The binder covers a helical face of the target plus the loop beside it: a greasy patch with aromatic side chains, ringed by charged residues of both signs. The target is a helix-turn-helix domain from *Frankia*, and the binder is a nanobody, which reaches the target mostly through its three CDR loops. Nothing here comes from the bench: the structures and the verdicts on binding are all computed. Numbering runs straight along each chain as shown, not by an antibody scheme.

Target, the helix-turn-helix domain: MSDDEMLRTSELSRLIKVPVGTLRQWRHRGFGPLGFRVGGTVVYRRSEVDRWLAEQERAERERAPYCAGRASA

Starting nanobody: QVQLVESGGGLVQAGGSLRLSCAASGFTDDIIVMRWYRQAPGKEREWVAAIYVGTGSTYYADSVKGRFTISRDNAKNTVYLQMNSLKPEDTAVYYCNVLTISPRFRYSGYWGQGTQVTVSA

Backbone model:
Amino acid sequence: MSDDEMLRTSELSRLIKVPVGTLRQWRHRGFGPLGFRVGGTVVYRRSEVDRWLAEQERAERERAPYCAGRASA
Amino acid sequence: QVQLVESGGGLVQAGGSLRLSCAASGFTDDIIVMRWYRQAPGKEREWVAAIYVGTGSTYYADSVKGRFTISRDNAKNTVYLQMNSLKPEDTAVYYCNVLTISPRFRYSGYWGQGTQVTVSA
Repeated sequence: MSDDEMLRTSELSRLIKVPVGTLRQWRHRGFGPLGFRVGGTVVYRRSEVDRWLAEQERAERERAPYCAGRASA
Repeated sequence: QVQLVESGGGLVQAGGSLRLSCAASGFTDDIIVMRWYRQAPGKEREWVAAIYVGTGSTYYADSVKGRFTISRDNAKNTVYLQMNSLKPEDTAVYYCNVLTISPRFRYSGYWGQGTQVTVSA
């Protein structure tokens, strides 16, 4: 309830800097934040977007521990 | 080289205020979101606040809503956390975090070293 706003695909695109076409392709393939339909419109919960981004960050860190160019601050 | 430089921590009495800063430099990938986390002794690190660069949208953990404000310098990749009405339970090491996206849509997270905030009764 609290901070759980709903985002349309275009709003998500601006929020995480991924083109709308890419977001639609991700959804078709089962990749990306989980969206759901409300009537004829796909929407995403902000909480799900945040969770998915955190998962991507963790996965990338684990996938590339040997990359010399990846440095944490 | 990527750098996150944190400042602004310190000791303050309950009810007081502090302003944390985190200057981000050397990033070549797009920054999506800049975030603050905190970790109190004996507890897990917890998310505090976030600001999305593309929209300017801000988000807060319930425990800090109405007391903390995250903001960003438009001309620089510097994020601030204005902390008002501080309580002893806000005592923690505060960490800056930056998430980037590459042209191939790979996400990378970067962490600062942390700055101590201590709120005395």

In the starting model, CDR3 does much of the greasy work. The binder's F105 sits against V18, P19, T22 and W26 of the target, while its Y107 lies over W52, L53 and Q56. CDR1 adds I32 against the target's I16, and R35 in a salt bridge with E57. CDR2 brings Y52 and T55 to L15, and Y59 to E5 and R46. Each round below tests a mutation, or a pair, against the incumbent, meaning the best design so far.

Round 1: D to Q at position 30

The mutation is D to Q at position 30, in CDR1. It is predicted to destabilize the complex, so the starting design remains the incumbent. The binder's D30 only grazes the target's K17 beforehand, and the model can't place Q30 with confidence, so its new contacts can't be read. A likely reason is charge: aspartate is negative and can attract a lysine, while glutamine is neutral.

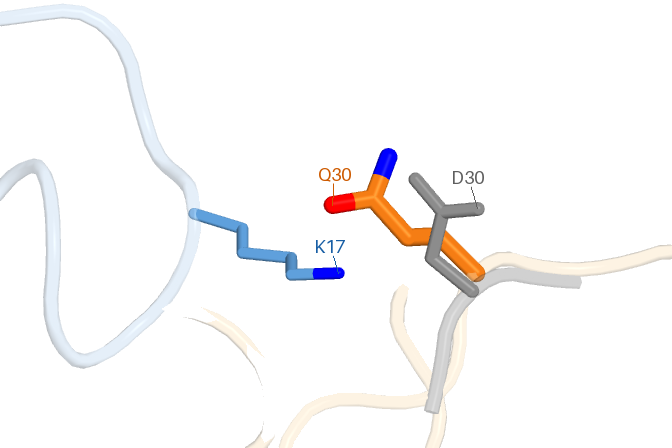
D to Q at position 30, with the old side chain in gray, the new one in orange and the target's K17 in blue. Each close-up shows one of several predicted models, with close polar atoms joined by dashes; the text goes by what most predictions agree on, which may be fewer bonds.

Round 2: Y to F at position 107

The mutation is Y to F at position 107, in CDR3. Predicted affinity is much higher, and F107 is carried forward in the new incumbent. The ring keeps the same neighbors, W52, L53 and Q56 of the target. What goes is the hydroxyl, which had no hydrogen bond to the target in the model, so the gain may come from no longer burying a polar group there. Nearby, the binder's I31 gains a backbone hydrogen bond to K17, and I101 now rests on K17.

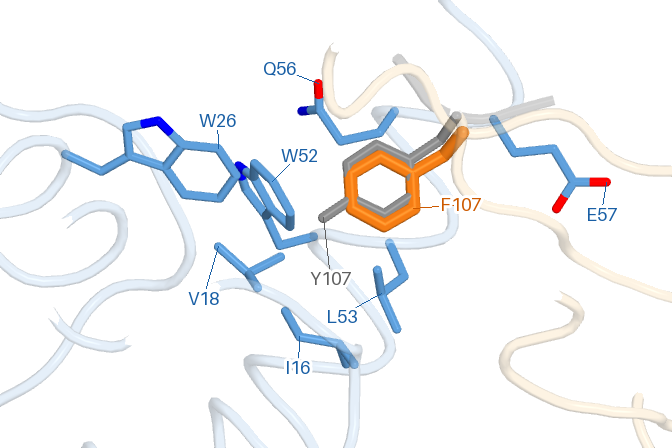
Y to F at position 107, beside the target's W52, L53 and Q56.

Round 3: G to S at position 109

The mutation is G to S at position 109, near the end of CDR3. Predicted affinity is about the same, and the incumbent keeps its glycine. G109 only brushes the target's E57, whereas S109 sits firmly against it. Serine is small and polar, so it plausibly suits a spot beside a glutamate, but the extra contact alone doesn't move the prediction.

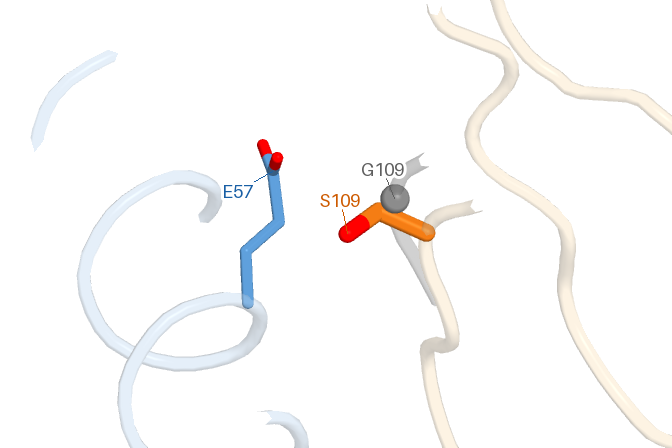
G to S at position 109, next to the target's E57.

Round 4: I to V at position 32

The mutation is I to V at position 32, in CDR1. It is predicted to stabilize the complex, and V32 joins F107 in the new incumbent. Both side chains are greasy, and both rest on the target's I16. Valine is one carbon smaller, so a slightly easier fit is possible, but the listed contacts are identical and don't explain the gain.

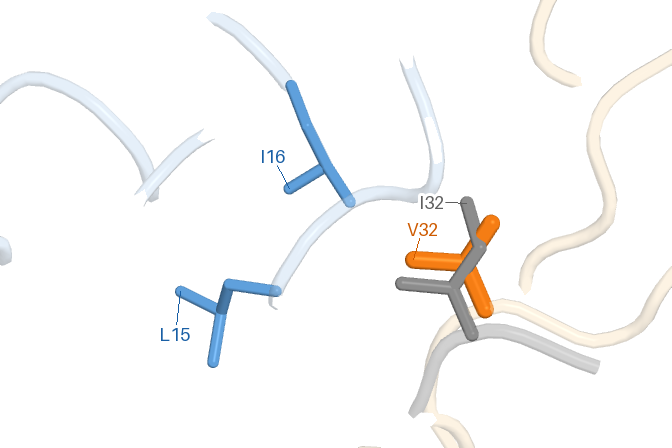
I to V at position 32, with the target's L15 and I16.

Round 5: F to Y at position 105

The mutation is F to Y at position 105, in CDR3. The prediction barely changes, and the incumbent stays with phenylalanine. Y105 still lies against P19, T22 and W26 of the target, though its contact with V18 is gone. The aromatic ring is kept, which probably accounts for the near tie; the added hydroxyl finds no hydrogen bond to the target.

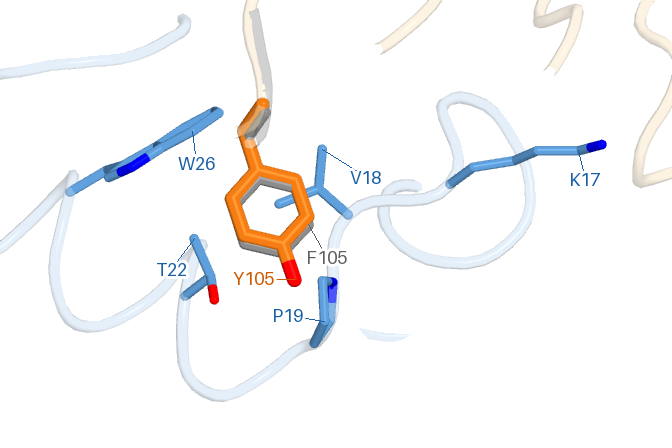
F to Y at position 105, among the target's V18, P19, T22 and W26.

Round 6: I to T at position 31

The mutation is I to T at position 31, in CDR1. The computed effect is neutral, and the incumbent keeps isoleucine. Residue 31 of the binder holds the target's K17 through its own backbone, and that hydrogen bond survives the swap. This probably explains why the side chain matters so little. The neighboring D30 also forms a salt bridge with K17 in this model, without a visible payoff in the prediction.

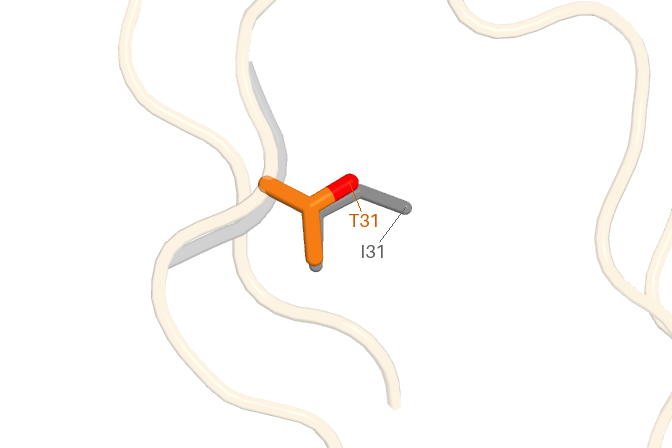
I to T at position 31, where no target residue is close enough to be drawn.

Round 7: F to S at position 105

The mutation is F to S at position 105, the position tried two rounds earlier. It is predicted to destabilize the complex, and F105 stays. Serine keeps only W26 of the four target residues that phenylalanine touches. The binder's I101 and F107 both pick up contact with V18, but this doesn't make up the loss. A small polar side chain likely fills this greasy pocket poorly.

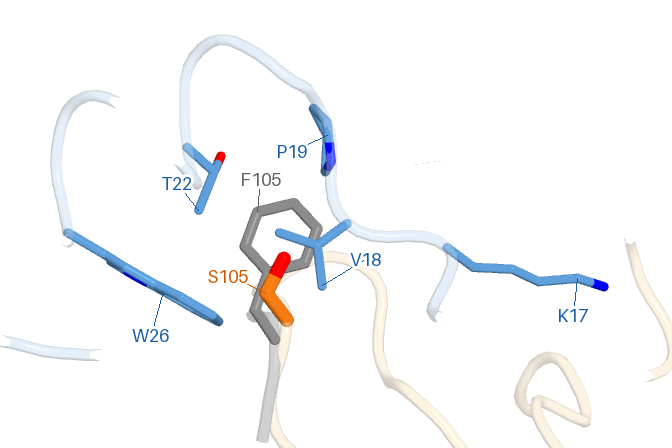
F to S at position 105, with the target's V18, P19, T22 and W26 around it.

Round 8: S to T at position 108 and G to S at position 109

Two CDR3 mutations come together here: S to T at position 108 and G to S at position 109. The pair is predicted to stabilize the complex, and both T108 and S109 enter the new incumbent. T108 grazes the target's E60 just as S108 did. S109 settles against E57, while the binder's N97 loses its hydrogen bond to that same glutamate. G to S at position 109 was neutral alone in an earlier background, so the gain may come from T108 or from the two acting together; this round can't separate them.

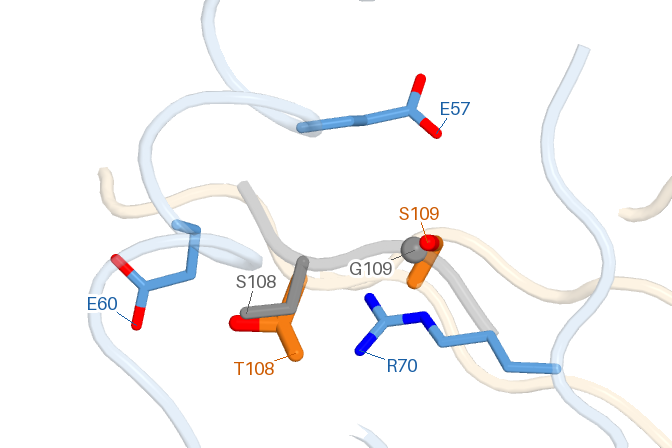
S to T at position 108 and G to S at position 109, near the target's E57 and E60.

Round 9: F to K at position 107

The mutation is F to K at position 107, in CDR3. It is predicted to destabilize the complex severely, and the incumbent keeps F107. The phenylalanine rests on W52, L53 and Q56 of the target; with lysine, the model offers no placement worth trusting. The probable cause is a charged, flexible chain replacing a ring on a largely greasy surface.

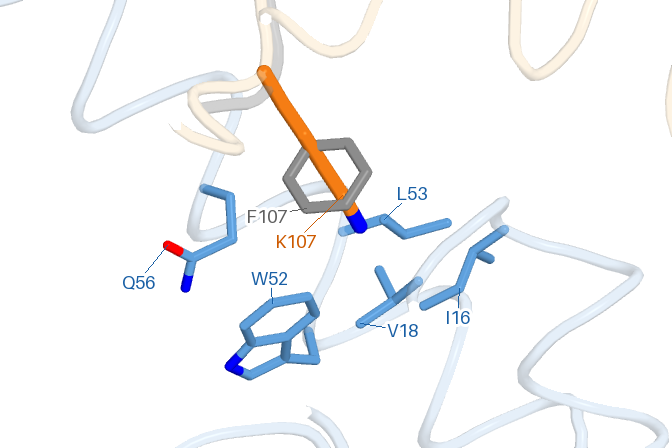
F to K at position 107, laid onto the earlier design's pose beside the target's W52, L53 and Q56.

Round 10: V to A at position 33

The mutation is V to A at position 33, in CDR1. Predicted affinity is higher, and A33 goes into the new incumbent. Neither side chain has a steady contact with the target, so any benefit must be indirect. Elsewhere in the model, the binder's D30 forms a salt bridge with K17 and F107 reaches I16 and V18, while Y52 gives up its hydrogen bond to D50. The smaller alanine may let the loops settle differently, but the contacts don't prove it.

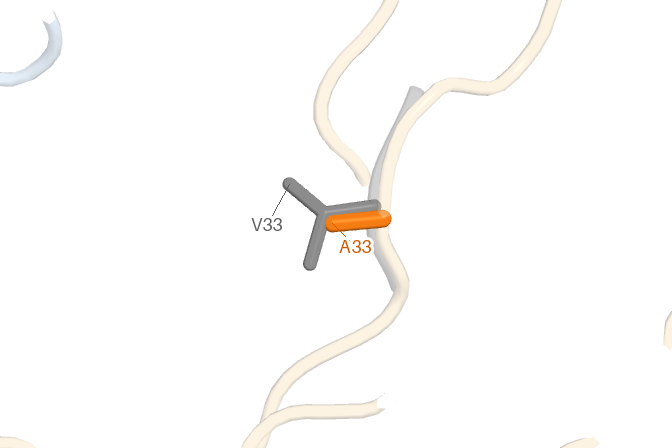
V to A at position 33, where no target residue is close enough to be drawn.

Round 11: Y to K at position 59

The mutation is Y to K at position 59, in CDR2. It is predicted to destabilize the complex, so Y59 stays. The tyrosine hydrogen-bonds to the target's E5 and lies against R46. Lysine gains a salt bridge with D50 and still touches R46, but the bond to E5 is gone. The D30 contacts with K17 and the L99 contact with L53 disappear too. Placing a positive charge beside R46 is a plausible part of the cost.

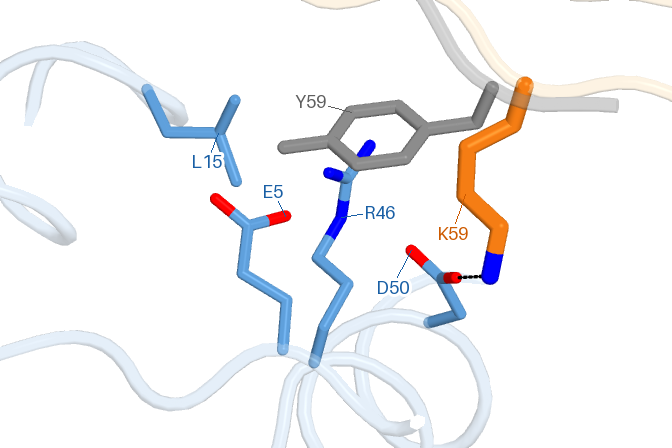
Y to K at position 59, close to the target's E5, R46 and D50.

Round 12: Y to M at position 52

The mutation is Y to M at position 52, in CDR2. Predicted affinity is lower, and the incumbent keeps tyrosine. Both side chains rest on the target's L15, so the direct contact looks preserved. The losses are elsewhere: the binder's L99 leaves L53, and F107 leaves V18. Methionine is greasy but lacks the broad, rigid ring, which may support the neighboring loops less well.

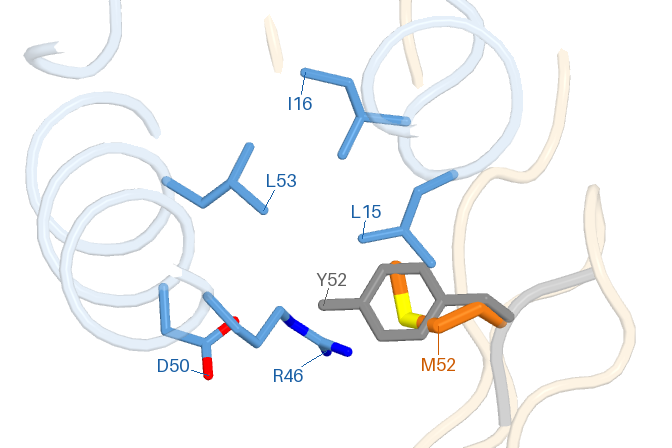
Y to M at position 52, with the target's L15, I16, R46, D50 and L53.

Round 13: Y to R at position 59

The mutation is Y to R at position 59, back in CDR2. This too is predicted to destabilize the complex, and Y59 remains. R59 still lies along the target's R46, but now two positive charges are close together, and the hydrogen bond to E5 is lost. The whole pose shifts, costing the D30 contacts with K17 and the L99 contact with L53. A new hydrogen bond from the binder's S57 to R46 doesn't rescue it. Like-charge repulsion is the simplest reading.

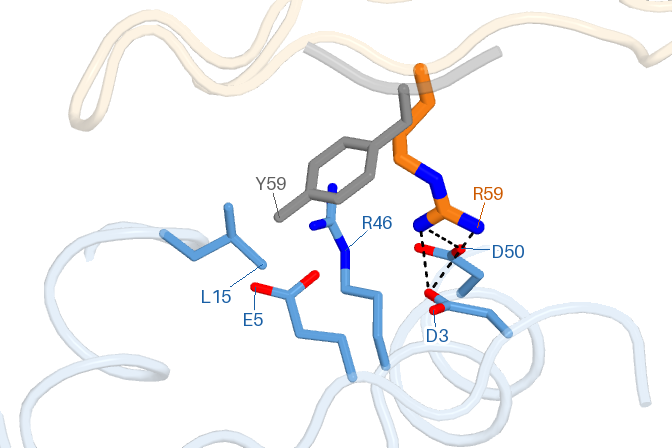
Y to R at position 59, near the target's E5, R46 and D50.

Round 14: I to A at position 101

The mutation is I to A at position 101, in CDR3. A large drop in affinity is predicted, and I101 stays in the incumbent. The isoleucine rests on the target's K17, while alanine has no steady contact at all. The pose moves, and D30 no longer rests on K17 either. Alanine is probably just too short to fill the space.

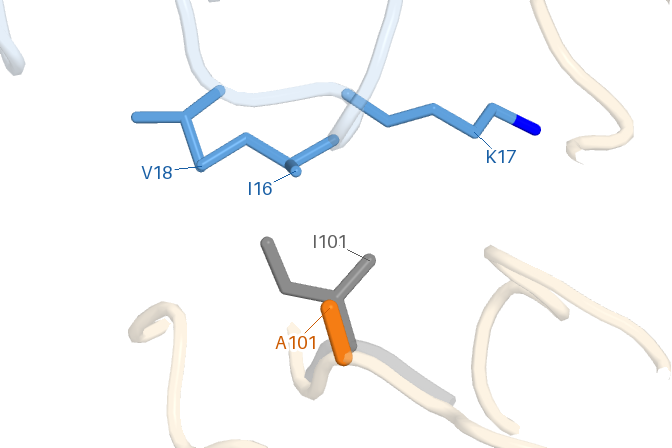
I to A at position 101, with the target's I16, K17 and V18.

Round 15: R to S at position 104 and F to G at position 105

Two neighboring CDR3 mutations are made: R to S at position 104 and F to G at position 105. Together they are predicted to destabilize the complex, and neither is kept. Residue 104 has no steady target contact before or after. Position 105 changes far more, since glycine merely grazes W26 where phenylalanine also covers V18, P19 and T22. Losing that side chain is the likelier cause, though the pair doesn't isolate it.

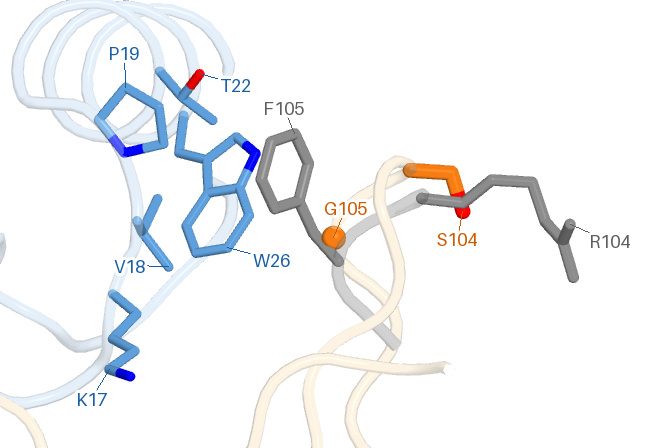
R to S at position 104 and F to G at position 105, beside the target's V18, P19, T22 and W26.

Round 16: Y to T at position 59 and F to L at position 105

This round joins Y to T at position 59 with F to L at position 105. The pair is predicted to destabilize the complex strongly, and the incumbent is unchanged. T59 loses the hydrogen bond to E5 and only skims R46. L105 keeps T22 and W26 but drops V18 and P19. The pose shifts, and D30 loses its salt bridge with K17, although Y52 regains its hydrogen bond to D50. Both new side chains are smaller, which may leave gaps; the round can't say which one costs more.

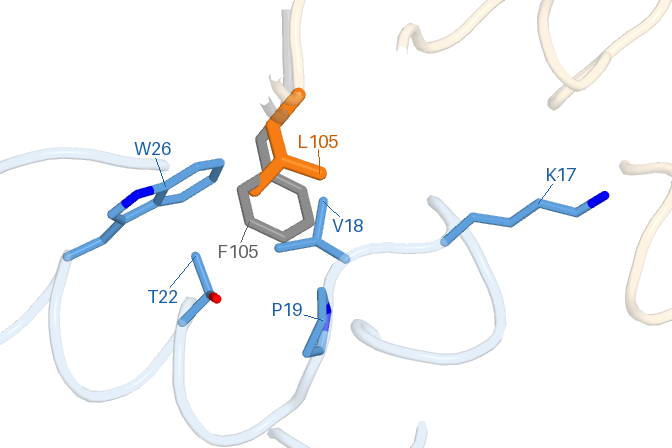
F to L at position 105, from the pair with Y to T at position 59, near the target's V18, P19, T22 and W26.

Round 17: I to V at position 101

The mutation is I to V at position 101, in CDR3. Predicted affinity hardly moves, and the isoleucine stays. V101 only skims I16 and K17 of the target, a lighter touch than the isoleucine has on K17. Valine is still a branched, greasy side chain, and that may be enough here. The binder's W111 also picks up a contact with R70.

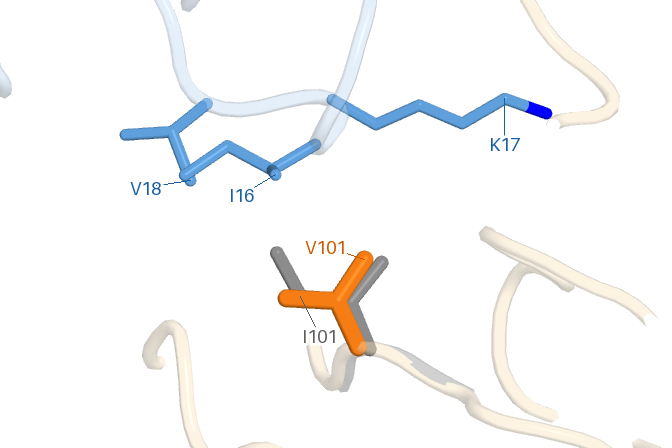
I to V at position 101, by the target's I16, K17 and V18.

Round 18: F to L at position 105 and T to S at position 108

The pair is F to L at position 105 with T to S at position 108, both in CDR3. The prediction is a near tie, so the incumbent holds. L105 still covers P19, T22 and W26, losing only V18, and residue 108 grazes E60 either way. Leucine is greasy and fairly large, so it plausibly stands in for phenylalanine, although a small effect from position 108 could be hidden in the total.

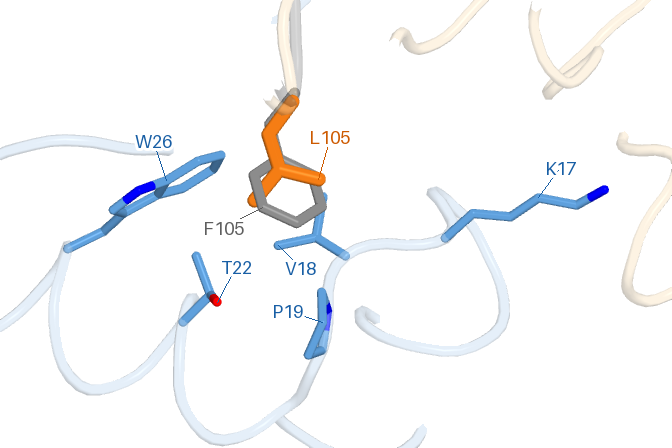
F to L at position 105, from the pair with T to S at position 108, with the target's V18, P19, T22 and W26.

The best design overall

The incumbent from round 10 is the best of all. It differs from the start by V32, A33, F107, T108 and S109, and its predicted affinity is far higher than the starting design's.

Final nanobody: QVQLVESGGGLVQAGGSLRLSCAASGFTDDIVAMRWYRQAPGKEREWVAAIYVGTGSTYYADSVKGRFTISRDNAKNTVYLQMNSLKPEDTAVYYCNVLTISPRFRFTSYWGQGTQVTVSA

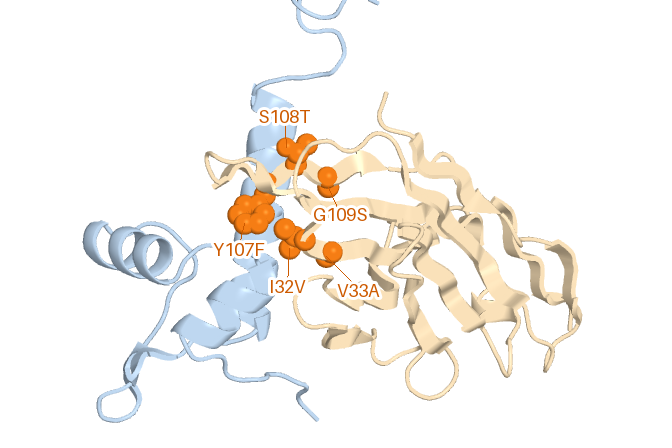
The whole final complex, with the target in pale blue, the binder in pale orange and the side chains that differ from the start as orange spheres.

What this target wants from a binder

The predictions favor greasy CDR3 side chains over the target's hydrophobic patch. Position 107 wants a plain aromatic ring against W52, L53 and Q56: phenylalanine beats tyrosine, and lysine does badly. Position 105 wants bulk against P19, T22 and W26. Tyrosine is tolerated there, leucine looks tolerable in one of its two pairings, and serine falls short, as does glycine in its pair. Position 101 wants a branched greasy side chain near K17; valine will do, alanine won't.

Around the rim, polarity and charge matter more. At position 59, tyrosine is favored, bonded to E5 and lying on R46. Every replacement tried loses the bond to E5, and lysine and arginine also bring positive charge towards R46. Position 30 favors aspartate, whose negative charge suits K17. At position 52, tyrosine is preferred to methionine, though the direct contacts don't show why.

Some positions are more forgiving or less clear. Position 31 works through its backbone, so isoleucine and threonine score alike. Valine at position 32 and alanine at position 33 are both favored for reasons the contacts leave open. Threonine at position 108 with serine at position 109 helps as a pair, with the credit unassigned.

In short, the predictions favor keeping the greasy center filled, matching charges at the edge, and avoiding small or charged side chains where a large greasy one already fits.